# Shaping a minibinder for a bacterial signal peptidase

An arginine stands out on one strand of the S26 family signal peptidase from Bacteroidaceae. It offers a binder a charged tip, a long stem to pack against and a backbone that can form hydrogen bonds.

Target sequence: MRKIPNELFFSRVEAEIAGGRPVRFRLKGWSMFPLLRDGRDEVVLYPCTEDELQPMDVVLFRYNGRHVLHRIIRREGTRLYIRGDGSFVAREQCTVADVVGKVRFVIRPSGKVLSVSSRRWRLPGMLWNRMGIFRNPLLRILRCLAG

The starting minibinder, 74 residues long: EEIKLVYIPVLRYYPDPETGEEVLGMNVDLYVEKNGKLKKVGKSKPIKNFPDEEADAIYEKQLKELEEIAKKYN

A model of the two together, with the target as the first chain:
Amino acid sequence: MRKIPNELFFSRVEAEIAGGRPVRFRLKGWSMFPLLRDGRDEVVLYPCTEDELQPMDVVLFRYNGRHVLHRIIRREGTRLYIRGDGSFVAREQCTVADVVGKVRFVIRPSGKVLSVSSRRWRLPGMLWNRMGIFRNPLLRILRCLAG
Amino acid sequence: EEIKLVYIPVLRYYPDPETGEEVLGMNVDLYVEKNGKLKKVGKSKPIKNFPDEEADAIYEKQLKELEEIAKKYN
Repeated sequence: MRKIPNELFFSRVEAEIAGGRPVRFRLKGWSMFPLLRDGRDEVVLYPCTEDELQPMDVVLFRYNGRHVLHRIIRREGTRLYIRGDGSFVAREQCTVADVVGKVRFVIRPSGKVLSVSSRRWRLPGMLWNRMGIFRNPLLRILRCLAG
Repeated sequence: EEIKLVYIPVLRYYPDPETGEEVLGMNVDLYVEKNGKLKKVGKSKPIKNFPDEEADAIYEKQLKELEEIAKKYN
């Protein structure tokens, strides 16, 4: 019962982003698996303008009273259609005004920094998100193998 | 040649060794950003008692200490 609420954590993230600084934090959960691993990968979240938001960006956004870090799948005007890479069924919709910031770098446990503009990030993300009906069976297998 | 200095707050959960409950820890590190790479050039010790007014003061002091390191890159 005495856990720090995610609200406190992410309210501080919002404060730093509003002040113009990026924020580095470690991922919790499996919703961005397999491209981002629970408890190991860290992300560097940057302030962004609404015009910078495009499909394939990974964003922190406000959703139903909480904060979610998932991928923009499609954008229609100010409306964003969002899905976690590790989500089987769940989908989200929000507006560009709900976005706190977008991921610019991923930091692997080795200390290696990976820019989200690099092919090492972009190609696996595109392949994963274009698998169609094969995505969910593969996701189940990969999660079983990761433990 | 071109150097961008970026102050990056780091937020993490830390277990309290006495209670086992998670507390918010925070520090700020200084990075050089160049050509899609980040290299840490200054670091600070995590402050593990957030939220707290004294913790915020220590955090601001860490930022000022990093400013001294940043001057060496100008």

That arginine is the target's R24, and the binder's first strand runs alongside it. Each design below adds mutations to the template, meaning the best design so far. Every structure and every effect on binding described here comes from computation, not from an experiment.

## 1. What do V6→S and V10→A do to the first strand?

Together they are predicted to be harmless, with no gain, so the template stays. The binder's V6 rests on target P22, whereas serine only grazes target Y46. Alanine at position 10 still meets target R24, suggesting that a small side chain suffices there.

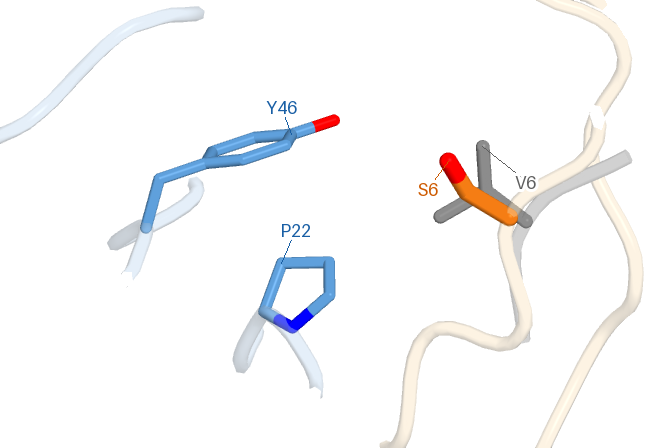
V6→S beside target P22 and Y46, with the old side chain gray, the new one orange and target residues blue. Each close-up shows one of several predicted models, with close polar atoms joined by dashes; the text follows the consensus of the predictions, so the two can differ.

## 2. Does I8→V make a difference?

The design scores level with the template and is set aside. On the first strand, isoleucine lies against target P22, V23, R24 and V44. Valine, one carbon smaller, loses V44 but keeps the rest, which appears to be enough.

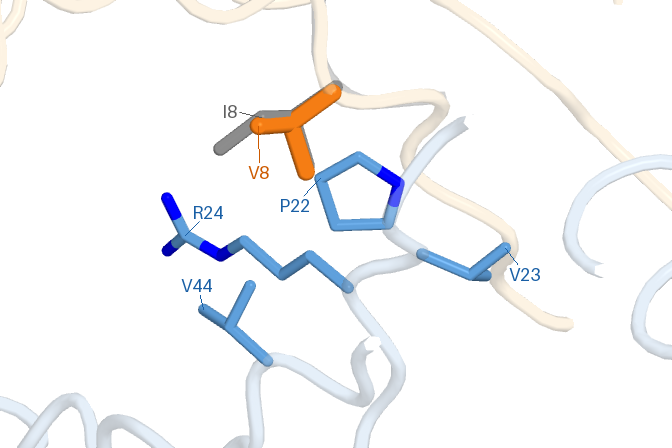
I8→V with target P22, V23, R24 and V44.

## 3. How does the third strand take L38→F?

This mutation is predicted to diminish binding sharply. Leucine touches target F105 and V113, while phenylalanine keeps only F105, and the first strand loses contacts with target P22 and V23. The rigid ring may fit poorly enough to shift the binder.

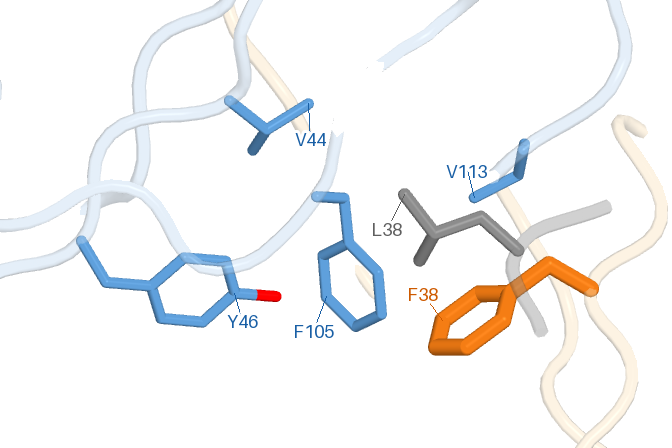
L38→F with target V44, Y46, F105 and V113.

## 4. What comes of L11→P with Y31→F?

Predicted binding hardly changes, and neither mutation is kept. The binder's L11 nestles against target F9, R12 and V13 and makes a backbone hydrogen bond to target R24. Proline, lacking an amide hydrogen, loses that bond but finds nonpolar contact with target F9 and V23. Phenylalanine gives up the tyrosine's hydrogen bond to R24. New contacts elsewhere may compensate.

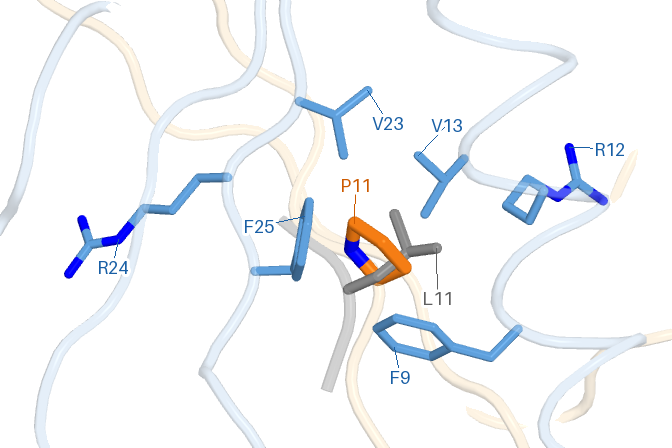
L11→P with target F9, R12, V13, V23 and R24.

## 5. What about M26→V, V28→L and E33→I on the second strand?

This design scores below the template. The binder's E33 forms a salt bridge with target R104 and a hydrogen bond with target Y46, and isoleucine can make neither. Valine at 26 loses most of methionine's contact with target R12 and E16, while position 28 stays off the interface. Either loss could be responsible.

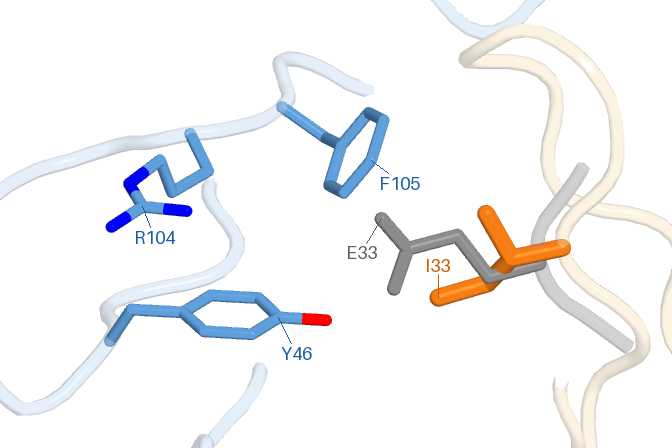
E33→I with target Y46, R104 and F105.

## 6. What is the effect of L38→E?

It is predicted to be very harmful. The model cannot place this binder reliably, so there are no new contacts to read. A charged carboxylate is probably a poor substitute for leucine against the nonpolar target residues F105 and V113.

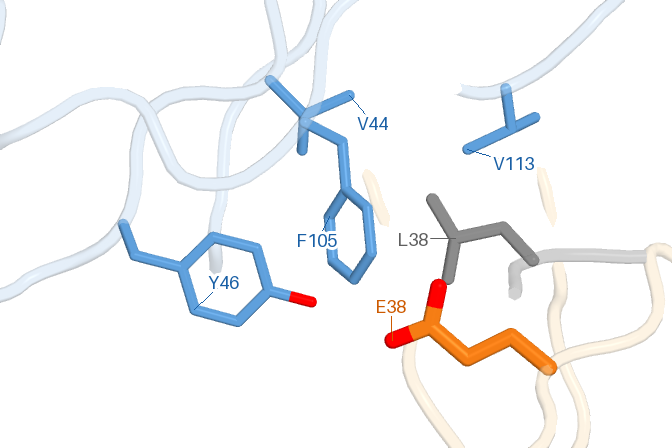
L38→E laid onto the earlier design's pose, with target V44, Y46, F105 and V113.

## 7. How do L11→T and D56→M fare?

The design is predicted to bind much more weakly. Threonine keeps the backbone bond to target R24 and the contact with target F9, but no longer reaches target R12 or V13. On the binder's helix, methionine removes D56's salt bridge to that same R12. Both mutations loosen the hold on the target's helix, so neither can be singled out.

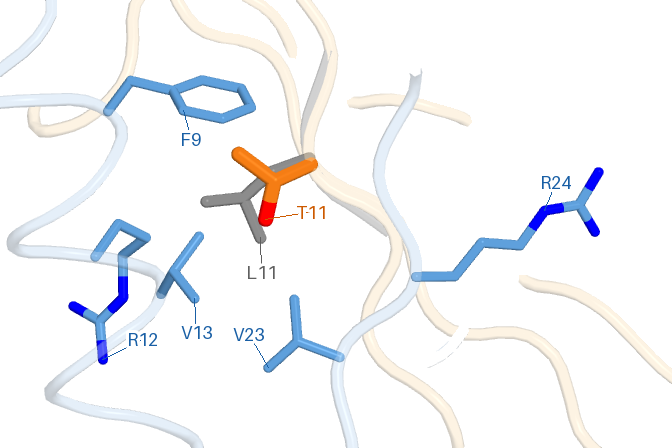
L11→T with target F9, R12, V13, V23 and R24.

## 8. What happens with I8→N, R12→M and P51→N?

The combination scores far below the template, and its placement is uncertain. In the template, binder I8 covers target V23 and V44, binder R12 pairs with target E42, and loop residue P51 leans on target L8. Making nonpolar contacts polar while removing a salt bridge plausibly costs too much.

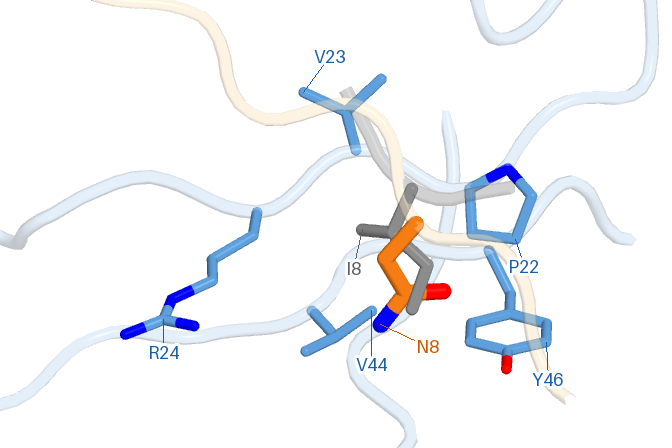
I8→N with target P22, V23, R24, V44 and Y46.

## 9. Where does L11→D land?

It scores far below the template, with no dependable docked structure. Aspartate puts a charge where leucine meets target F9 and V13. Since proline is tolerated in design 4, nonpolar character may matter more here than leucine's exact shape.

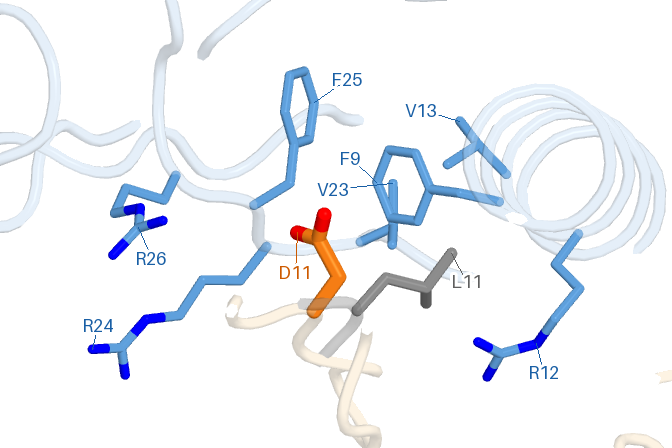
L11→D with target F9, R12, V13, V23 and R24.

## 10. What does P9→S change?

This mutation is predicted to boost binding, and the design becomes the template. Proline sits against target E16 and R21, with a backbone bond to target R24. Serine keeps these contacts and adds a hydrogen bond to E16 and a backbone bond to target P22. Its hydroxyl and free backbone NH, both absent in proline, probably let the first strand pair more fully with the target.

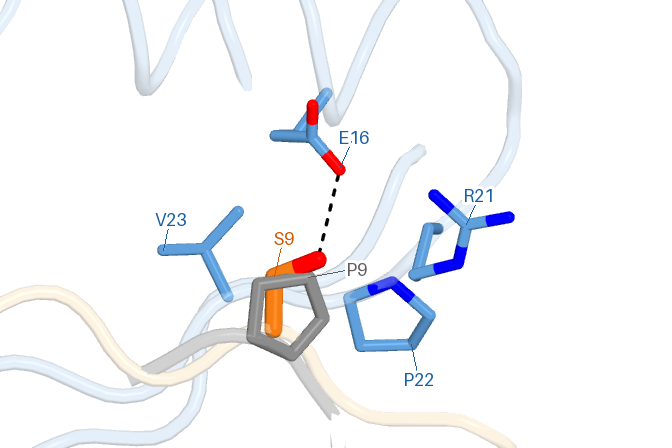
P9→S with target E16, R21, P22 and V23.

## 11. How does E2→K combine with I8→V?

The pair scores above the template and is carried forward. Position 2 has no lasting target contact before or after, and valine retains all of isoleucine's partners. Elsewhere, binder D29 gains a salt bridge to target R24. That bridge also appears in design 2, where I8→V brings no benefit, so the contacts leave this gain unexplained.

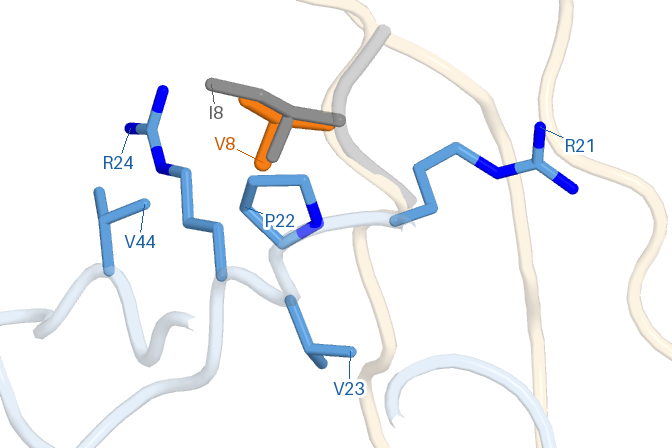
I8→V with target R21, P22, V23, R24 and V44.

## 12. What follows from D29→S, Y31→E and E33→N?

These second-strand mutations are predicted to diminish binding greatly. Serine drops the salt bridge to target R24, although glutamate at 31 supplies another. Asparagine loses the bridge to target R104, and binder V8 slips off target V23 and V44. Pairing with R24 from a new position apparently cannot cover these losses.

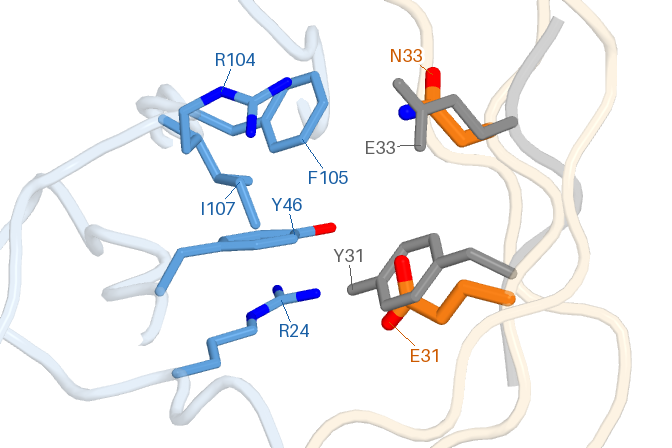
E33→N and Y31→E with target R24, Y46, R104, F105 and I107.

## 13. How do R12→N, L24→W and L38→V play out?

The design is predicted to bind more weakly. Asparagine forfeits the binder's salt bridge to target E42. Tryptophan on the second strand picks up target I4 and L8 but leaves F9, while valine still touches target F105 and V113. The lost bridge and altered packing are both possible causes.

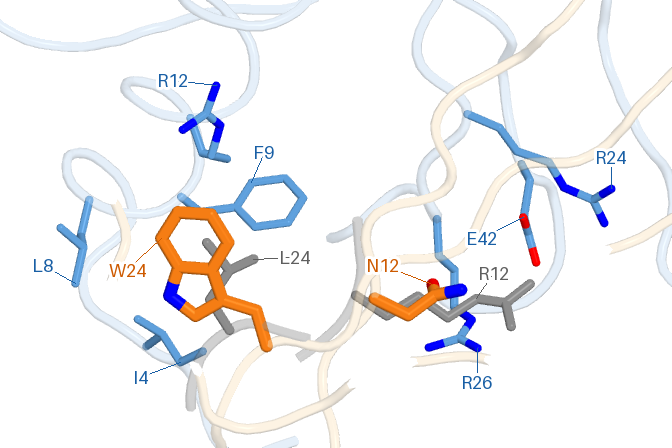
L24→W and R12→N with target I4, L8, F9, R12, R26 and E42.

## 14. What do R12→E, Y31→W and F50→H bring?

Together they are predicted to be very harmful. Reversing the charge at binder position 12 trades a salt bridge with target E42 for one with target R26. Tryptophan exchanges a hydrogen bond to target R24 for contact with target I107 and V113. Meanwhile, target R12 loses both binder F50's ring and binder D56's salt bridge, which may outweigh the new contacts.

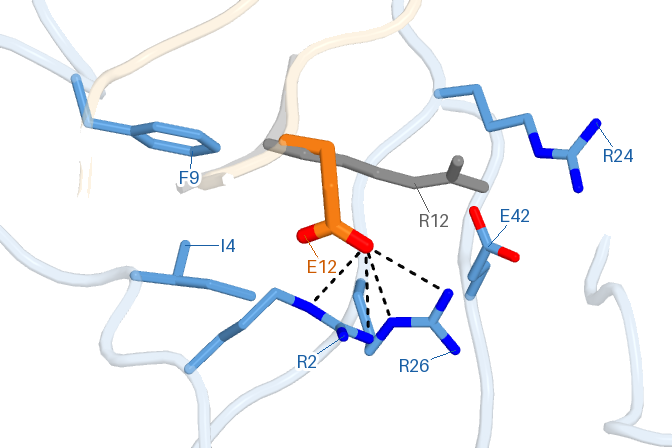
R12→E with target R24, R26 and E42.

## 15. Where do L11→I, M26→W and L38→D lead?

The result scores far below the template. Isoleucine preserves leucine's contacts, and tryptophan keeps target R12 while losing E16. Aspartate lets go of target F105 and V113, and binder V8 loses most of its packing. Given design 6, the charge at 38 is the likeliest cause, though it is not isolated here.

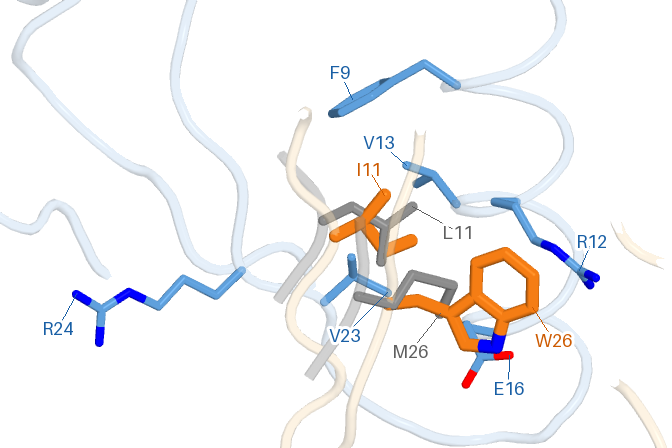
L11→I and M26→W with target F9, R12, V13, E16, V23 and R24.

## 16. Do Y7→W and P51→G matter?

They are predicted to be harmless but no help, and the template stands. Tryptophan only brushes target R21, where tyrosine rests firmly, and glycine gives up the loop's contact with target L8. Both contacts seem dispensable.

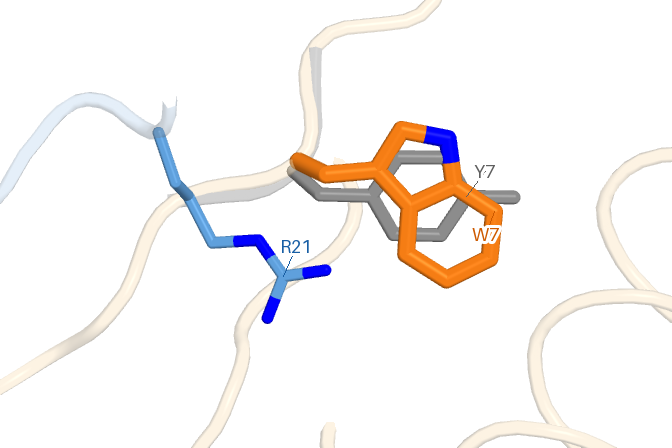
Y7→W beside target R21.

## 17. What is the result of Y31→F, K40→L and P46→V?

This design is predicted to bind more tightly and becomes the template. Phenylalanine swaps the hydrogen bond to target R24 for nonpolar contact with target I107. Leucine at 40 makes no lasting contact but removes a third-strand positive charge near R24, and position 46 remains off the interface. Better packing and less repulsion could both contribute, though Y31→F also appears in design 4 without a net gain.

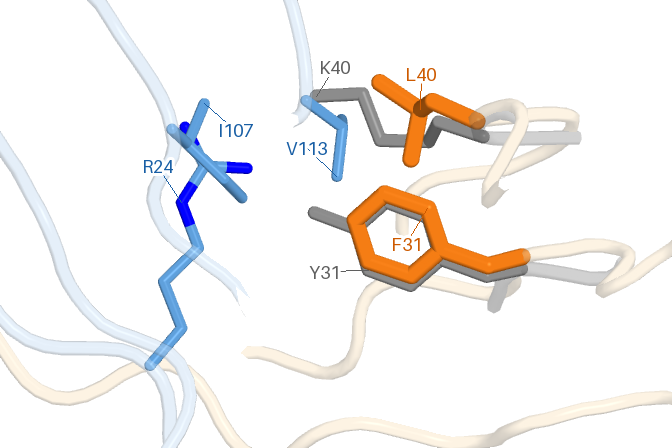
Y31→F and K40→L with target R24, I107 and V113.

## 18. How do E21→H and L38→M compare?

The pair scores about the same as the template and is not adopted. Histidine loses a salt bridge to target R2 but touches target M1 and R2. Methionine holds target F105 without V113. Phenylalanine does likewise in design 3, so the difference may lie in methionine's flexibility.

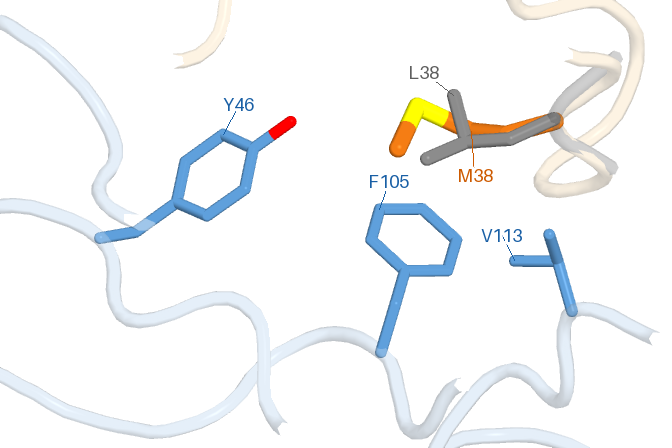
L38→M with target Y46, F105 and V113.

## 19. What does D29→E do?

Predicted binding is essentially unchanged, so aspartate stays. The longer glutamate keeps the salt bridge to target R24 and also lies against it, suggesting that either acid serves.

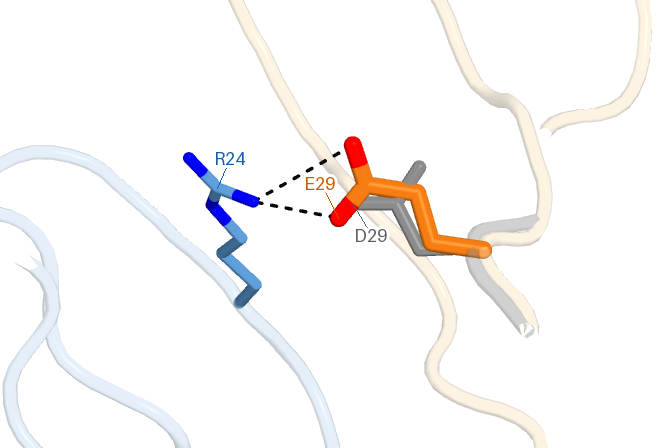
D29→E beside target R24.

## What this target wants from a binder

Design 17 is the best overall and scores far above the start. It carries E2→K, I8→V, P9→S, Y31→F, K40→L and P46→V.

Final sequence: EKIKLVYVSVLRYYPDPETGEEVLGMNVDLFVEKNGKLKLVGKSKVIKNFPDEEADAIYEKQLKELEEIAKKYN

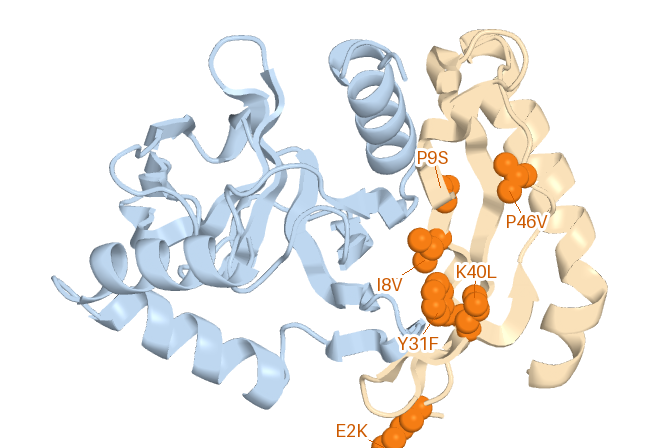
The final complex, with the target pale blue, the binder pale orange and side chains that differ from the start as orange spheres.

The predictions favor a first strand that pairs with the backbone of target P22 and R24. Serine at binder position 9, the only mutation predicted to be helpful on its own, extends that pairing and bonds to target E16.

Around it, they favor nonpolar side chains: valine or isoleucine at 8 against target V23 and V44, leucine at 11 against target F9 and V13, and leucine or methionine at 38 against target F105. The best design also sets phenylalanine at 31 against target I107.

Among charged residues, the favored pattern is an acid at binder 29 for target R24, glutamate at 33 for target R104 and arginine at 12 for target E42, with no positive charge at 40. Most of that evidence comes from combined mutations, so it is less certain. The clearest things to avoid, each predicted to be very harmful alone, are an acid at binder position 11 or 38 and a phenylalanine at 38.